The nanobody covers a patch of a bacterial growth inhibitor made of several strands, their neighbouring loops and a short helix, where exposed hydrophobic side chains lie among charged ones. All structures and binding changes described here are computed, and none has been measured.

Target: MTKYKFGDIVLVIFPQTDGGLKKRPAMAVLDIGDDDIVLAPITTTPRKGKGDYKIKDWQMGGLLNESWLRLAKVTCIEKVDIEYSLGHISSFDKIKIVSIWKRLF

Starting nanobody: QVQLVESGGGSVQAGGSLRLSCAASGNVSSIIAMGWFRQGPGKEREGVASIIIRSGKTYYTDSVKGRFTISQDNAKNTIYLQMNSLKPEDTAMYFCAGIVAGRLYYYDGDDNDYWGRGTQVTVSS

Folding the sequences together gives this model.
């Protein structure tokens, strides 16, 4: 299985609570090398909550529009459900994201 | 292009069973997930069950767990919905939907790329 790095942006099929599926971008948070991965979802809906971050360099990450990373909404997904690798966060965004992540604890 | 055609709808007494089919045609190799949705009279369309084609993983809305089973026959490019212990509340138009491979994704909206026309299921008491 591919080992993803912190900050890799992927396109993932997410199950919904209503029994549906959604294809959404997400950022890799933790991959220890097994068949699972911890991802933080990415949305185009503006968010100002705790752990939310407006990605500055979204084009570098392979995203199609302005996007918000939701660090407080991480979930564990099987790697087989990753459809496509979109890109990686910029160094600027990484510094901001790590700072926000540290403040959540 | 992908076309989805549902079949197997009909009328049944409460407690009965039906099996819905959804046959995919066209560029079927691009399909990565399929699912069933339903819309009852005067209600919003809701998800019912979904399947990831490659992994075979299935997902269900709470109200159908234990009663409905989604399955696939990849040789026929078809998914099924086995509906057991049917209740009048299951009365709805049932739609098949599919998600295809590629970088195209939907922000916060519906993500199914293709929809069938639906098949009616009516459960009488």
């Amino acid at each position: 299985m591919t080992k993803y790095k912190f900050g890799d942006i992927v396109l993932v099929i997410f199950p919904q609570t209503d029994g549906g599926l959604k294809k959404r971008p997400a950022m890799a948070v933790l991959d220890i090398g097994d068949d699972d991965i911890v991802l933080a979802p990415i949305t185009t809906t503006p968010r100002k909550g705790k752990g939310d971050y407006k990605i500055k360099d979204w084009q570098m990450g392979g995203l199609l529009n302005e996007s918000w990373l939701r660090l407080a909404k991480v979930t564990c997904i099987e790697k087989v459900d990753i459809e496509y690798s979109l890109g990686h966060i910029s160094s600027f965004d990484k510094i901001k994201i790590v700072s926000i992540w540290k403040r959540l604890f | 292009q992908v076309q989805l055609v549902e079949s197997g709808g009909g009328s049944v007494q409460a407690g009965g069973s039906l099996r819905l089919s959804c046959a995919a045609s066209g560029n079927v190799s691009s399909i990565i997930a399929m699912g069933w949705f339903r819309q009852g009279p005067g209600k919003e369309r809701e998800g019912v069950a979904s399947i990831i084609i490659r992994s075979g993983k299935t997902y269900y809305t709470d109200s159908v767990k234990g009663r409905f089973t989604i399955s696939q026959d990849n040789a026929k490019n078809t998914i099924y919905l086995q509906m057991n212990s049917l209740k009048p509340e299951d009365t709805a138009m049932y739609f098949c939907a599919g998600i295809v491979a590629g970088r195209l994704y939907y922000y916060d909206g519906d993500d199914n790329d293709y929809w069938g026309r639906g098949t009616q299921v009516t459960v009488s008491s």

Both chains are numbered sequentially, without an antibody numbering scheme. All changes are in the nanobody, and the starting design is the first lead.

## Round 1: S50Y

S50Y is predicted to bind more weakly. Ser50 in CDR2 hydrogen-bonds to the backbone of target Gly19 and rests against Leu21. With tyrosine there is no reliable pose, so crowding by the ring is only an inference.

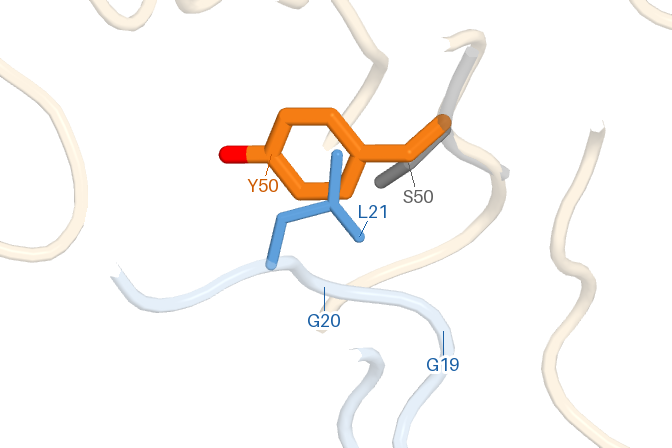
S50Y overlaid on the earlier pose near Gly19, Gly20 and Leu21, with the old side chain gray, the new one orange and target residues blue. Throughout, dashed lines are the polar contacts of just the one model drawn; the text follows the consensus of the predictions, so the two can differ.

## Round 2: Y107D

With Y107D the modelled interface improves, and this becomes the current lead. Tyr107 in CDR3 only packs against target Thr44, whereas aspartate keeps that contact and adds a hydrogen bond. A short acceptor seems to suit this polar loop, even though nanobody Asp113 loses its salt bridge to target Lys23.

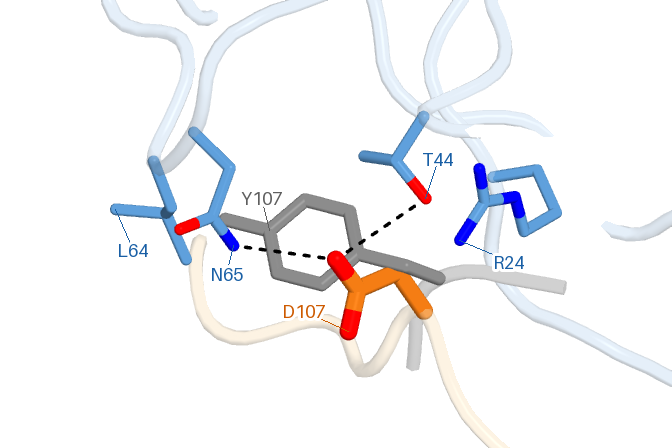
Y107D with target Arg24, Thr44, Leu64 and Asn65.

## Round 3: I51Y/Y106I

The interface deteriorates in the model with I51Y/Y106I. Either residue at CDR2 position 51 only grazes target Leu21, while CDR3 position 106 loses its light touch on Lys23 and Arg24. Nanobody Ile52 gains target Leu21, but Ile32 leaves target Glu83. Neither change can be singled out.

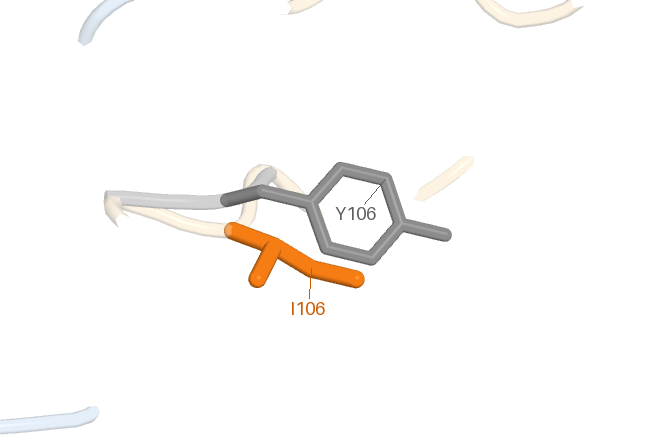
Y106I, with no target residue close enough to be drawn.

## Round 4: I52V

I52V leaves predicted binding about the same, and the current lead stays. Valine packs against target Ile13 as isoleucine does, suggesting that this hydrophobic CDR2 contact can spare a carbon.

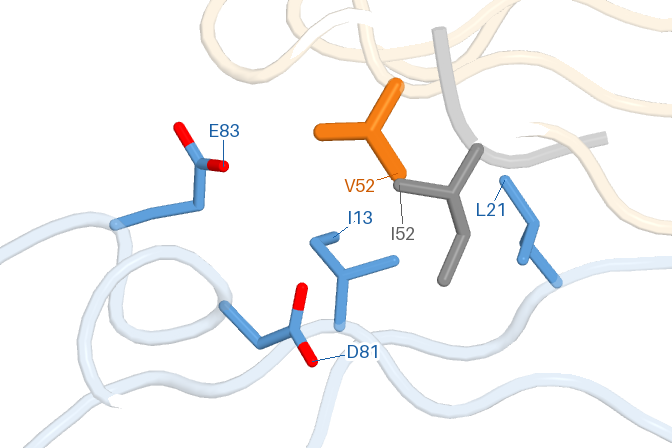
I52V with target Ile13, Leu21, Asp81 and Glu83.

## Round 5: A33L/I52K

A33L/I52K is predicted to bind much more weakly. In the current lead, Ala33 in CDR1 brushes target Leu21 and Ile52 lies on Ile13. Extra bulk or a charge against these hydrophobic residues could be responsible, but the variant has no dependable pose to check.

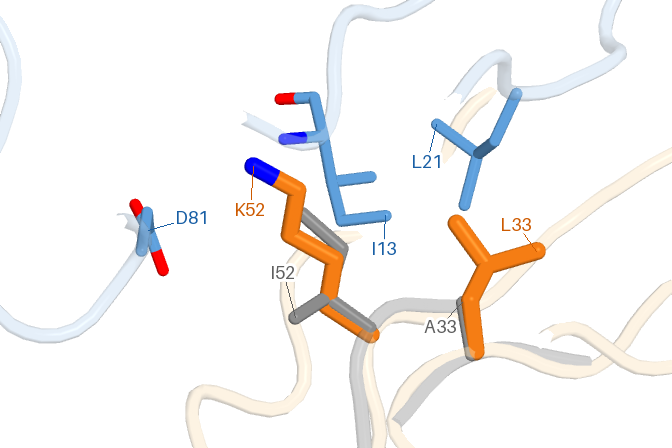
A33L/I52K overlaid on the earlier pose, with target Ile13, Leu21 and Asp81.

## Round 6: S50T/Y105F

The modelled interface deteriorates sharply with S50T/Y105F. Threonine adds a branch where Ser50 meets target Gly19. Phenylalanine removes the hydroxyl of CDR3 Tyr105, which bonds to the target's Leu64 backbone while the ring lies on Leu11, Pro25 and Leu64. The variant cannot be placed confidently, and either change may contribute.

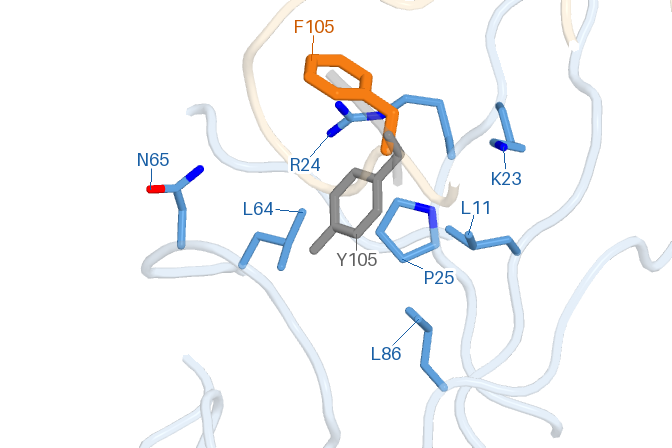
Y105F overlaid on the earlier pose, with target Leu11, Pro25 and Leu64 among the residues drawn.

## Round 7: S50V/R54W

For S50V/R54W, much weaker binding is predicted. Valine has no hydroxyl for the target's Gly19 backbone, and tryptophan replaces the CDR2 arginine that bonds to the backbone of target Val80. The new contacts are uncertain, but every Ser50 replacement so far is larger and appears in a poorer design, hinting at limited room.

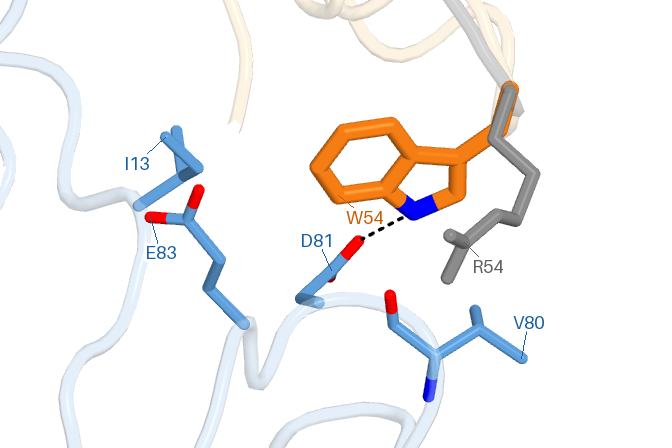
R54W with target Ile13, Val80, Asp81 and Glu83.

## Round 8: K57D/D107R

K57D/D107R makes the modelled interface deteriorate severely. Lys57 in CDR2 forms a salt bridge with target Asp81, which an aspartate would be expected to repel. Arginine at 107 replaces the short acceptor at target Thr44 with a long donor. Both are plausible costs, though no trustworthy pose emerges.

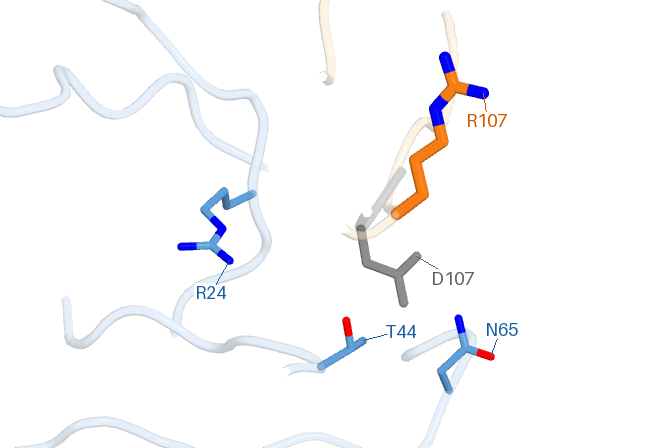
D107R with target Arg24, Thr44 and Asn65.

## Round 9: I32N

I32N alone is predicted to bind far more weakly. Ile32 in CDR1 packs against target Ile13 and Glu83, and the asparagine variant finds no convincing pose. A polar amide is probably a poor cover for Ile13.

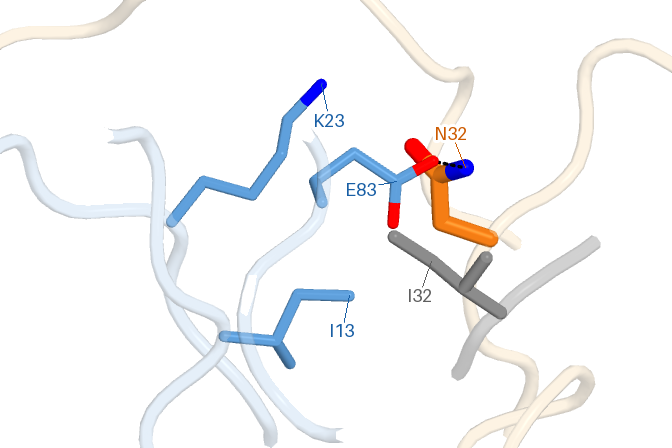
I32N with target Ile13, Lys23 and Glu83.

## Round 10: G102E/R103K

Predicted binding hardly moves with G102E/R103K, which is not kept. In CDR3, Gly102 gives up a backbone hydrogen bond to target Lys23, and position 103 leaves Tyr84. Nanobody Ala101 now packs on Tyr84 and Asp113 regains target Lys23, perhaps compensating.

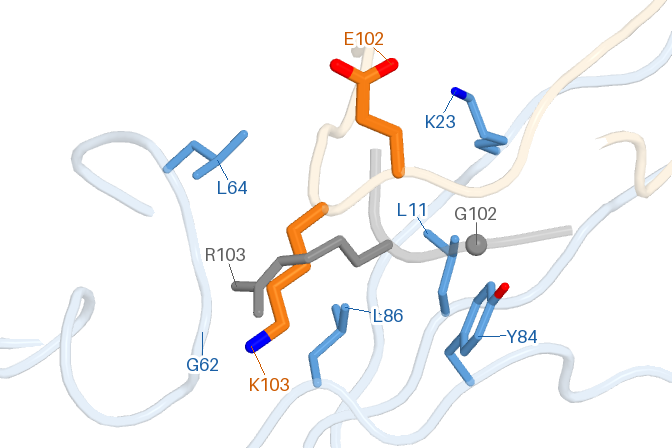
G102E/R103K with nearby target residues, including Lys23 and Tyr84.

## Round 11: R103N

R103N also leaves the modelled interface about level, so the current lead stands. Position 103 trades packing on target Tyr84 for a backbone hydrogen bond to Lys23, and nanobody Ala101 again takes over at Tyr84. The arginine's charge appears dispensable.

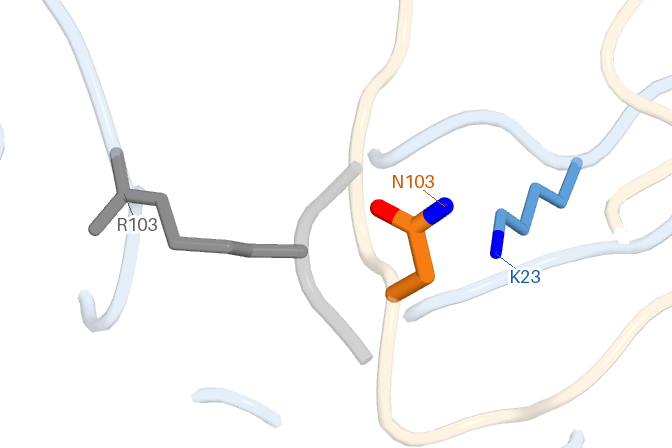
R103N near target Lys23, with the old binder laid onto the new pose.

## Round 12: R103P

R103P is predicted to bind more tightly and becomes the current lead. Proline packs on target Tyr84 as arginine does, so the contacts do not explain the gain. Its ring may steady CDR3 in a way that arginine, lysine and asparagine cannot.

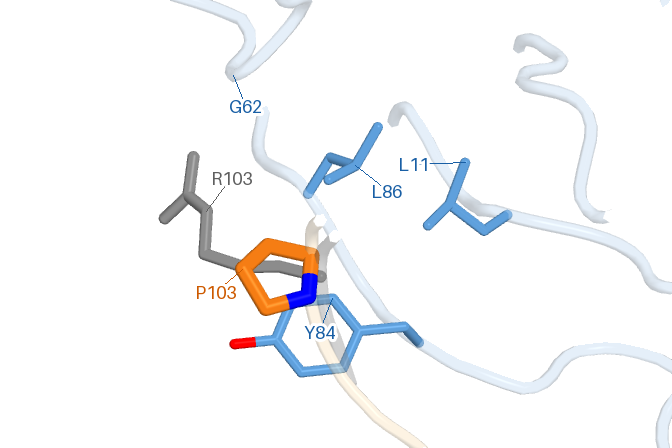
R103P with target Leu11, Gly62, Tyr84 and Leu86.

## Round 13: S55T/A101S

S55T/A101S makes little difference to predicted binding and is set aside. Thr55 in CDR2 gains packing on target Val80, while Ser101 in CDR3 only skims Lys23, Glu83 and Tyr84. Hydrogen bonds lost by nanobody Arg54, Gly109 and Asp111 may offset any benefit.

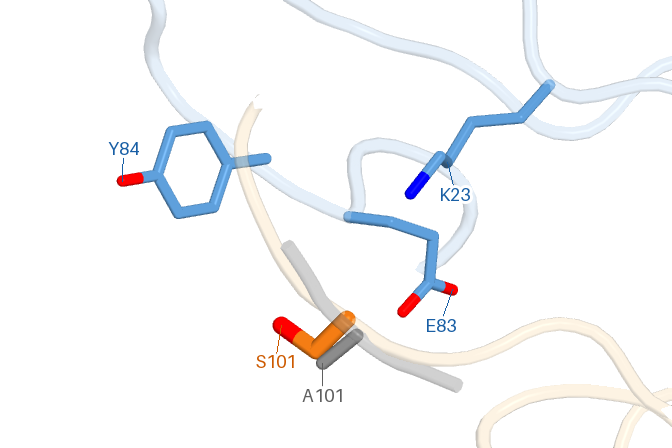
A101S with target Lys23, Glu83 and Tyr84.

## Round 14: Y105V

With Y105V the modelled interface deteriorates. Tyrosine lies across target Leu11, Pro25, Leu63 and Leu64 and bonds to the Leu64 backbone, whereas valine merely grazes Leu64 and Asn65. Its nanobody neighbours, Leu104 and Tyr106, also lose backbone hydrogen bonds, suggesting that the ring anchors this stretch of CDR3.

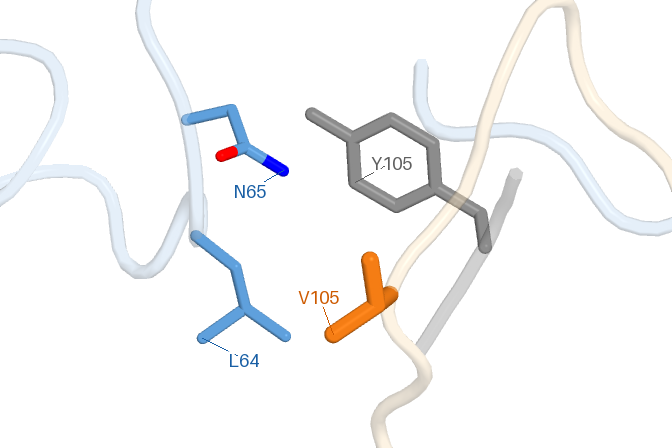
Y105V near target Leu64 and Asn65, with the old binder laid onto the new pose.

## Round 15: L104R/D110N

Tighter binding is predicted for L104R/D110N, which takes over as the current lead. Arg104 keeps leucine's backbone hydrogen bond to target Lys23, and Asn110 comes just within reach of Lys22, while nanobody Gly109 loses its bond to that lysine. These CDR3 contacts offer no clear explanation, and neither change is tested alone.

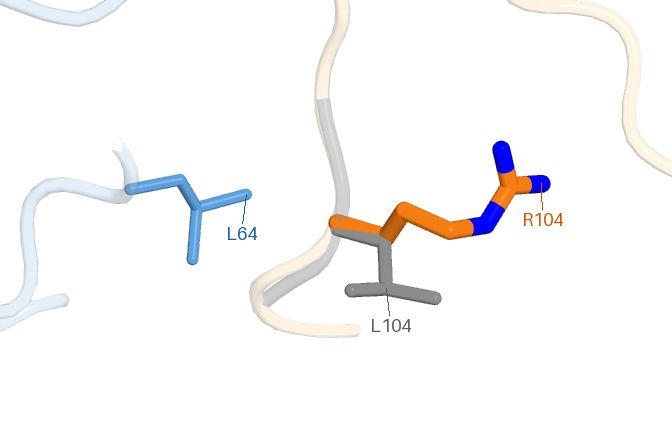
L104R beside target Leu64.

## Round 16: Y59F/Y105F

Y59F/Y105F is predicted to bind more weakly. Phe59 in CDR2 preserves the packing on target Pro15 and Leu21. Phe105 retains most of its packing but loses target Leu63 and the hydrogen bond to Leu64, and nanobody Asp111 loses its salt bridge to target Lys22. The hydroxyl at 105 is a likely factor, though it is not isolated.

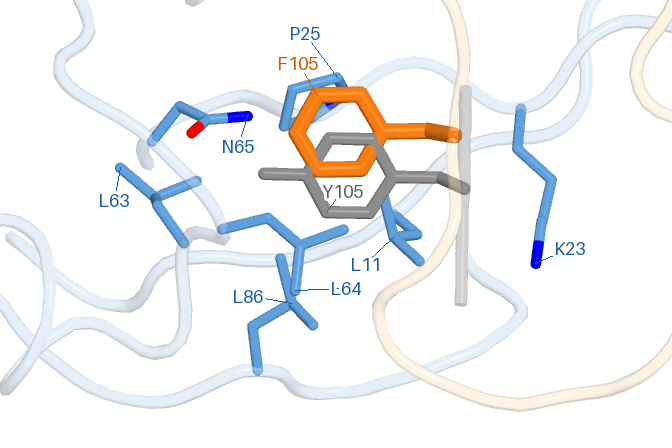
Y105F with target residues including Leu11, Pro25, Leu63 and Leu64.

## Round 17: Y105F/D111Y

The modelled interface deteriorates with Y105F/D111Y. Phe105 now packs only on target Pro25. Asp111 in CDR3 pairs with target Lys22 and bonds to the Lys23 backbone, but the uncharged tyrosine does neither and just brushes Leu21. Both losses probably matter.

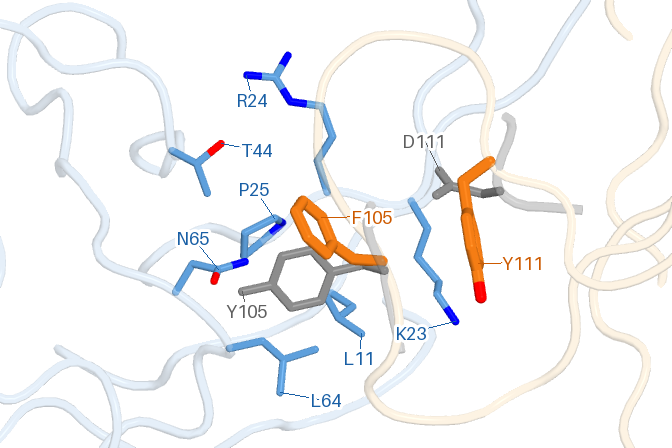
Y105F/D111Y with target residues including Lys23, Pro25 and Leu64.

## Round 18: I99M/A101S

I99M/A101S is predicted to bind more tightly and is kept. Met99 in CDR3 packs on target Leu21 and Lys23 as isoleucine does. Where alanine only grazes the target, Ser101 hydrogen-bonds to both the backbone and side chain of Glu83, and nanobody Gly109 recovers its bond to target Lys22. Serine makes no such bonds in round 13, so its value may depend on the surrounding sequence.

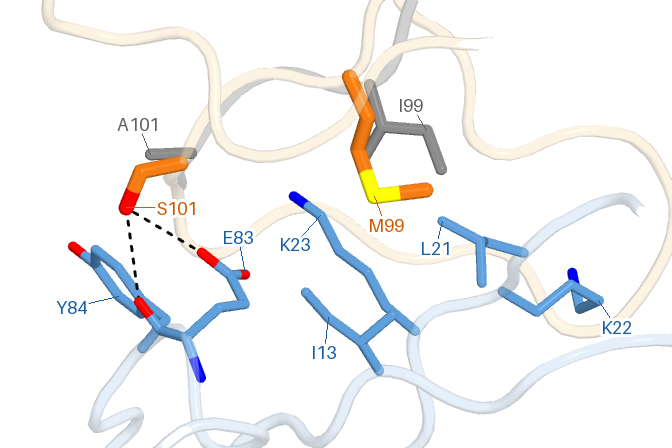
I99M/A101S with target residues including Leu21, Lys23 and Glu83.

## The final design

The best design overall carries I99M/A101S/R103P/L104R/Y107D/D110N, all in CDR3. It is predicted to bind much more tightly than the starting nanobody, although confidence in its modelled interface is only moderate.

Final nanobody: QVQLVESGGGSVQAGGSLRLSCAASGNVSSIIAMGWFRQGPGKEREGVASIIIRSGKTYYTDSVKGRFTISQDNAKNTIYLQMNSLKPEDTAMYFCAGMVSGPRYYDDGNDNDYWGRGTQVTVSS

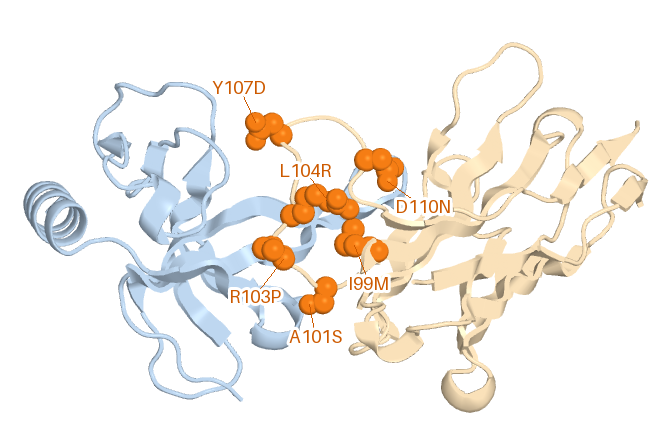
The final complex, with the target pale blue, the nanobody pale orange and side chains that differ from the start as orange spheres.

## What this target wants

The predictions favor a CDR3 that hydrogen-bonds through its backbone to target Lys22 and Lys23, with Tyr105 covering Leu11, Pro25, Leu63 and Leu64 and offering its hydroxyl to the Leu64 backbone. Around this anchor, they favor proline at 103 against target Tyr84 and aspartate at 107 for target Thr44 and Asn65. Evidence from paired changes also supports Asp111 facing target Lys22, and Met99 together with Ser101, packing on target Leu21 and bonding to Glu83 respectively.

In the other loops, the favored designs keep aliphatic residues at 32 and 52 over target Ile13, a small serine at 50 beside Gly19, an aromatic ring at 59 on Pro15 and Leu21, and lysine at 57 facing Glu78 and Asp81.

Single changes argue against asparagine at 32, a bulky ring at 50 and a small side chain at 105. Paired changes suggest, less firmly, avoiding the loss of the Tyr105 hydroxyl, a charge at 52, charge reversals at 57 and 107, and removal of the acid at 111.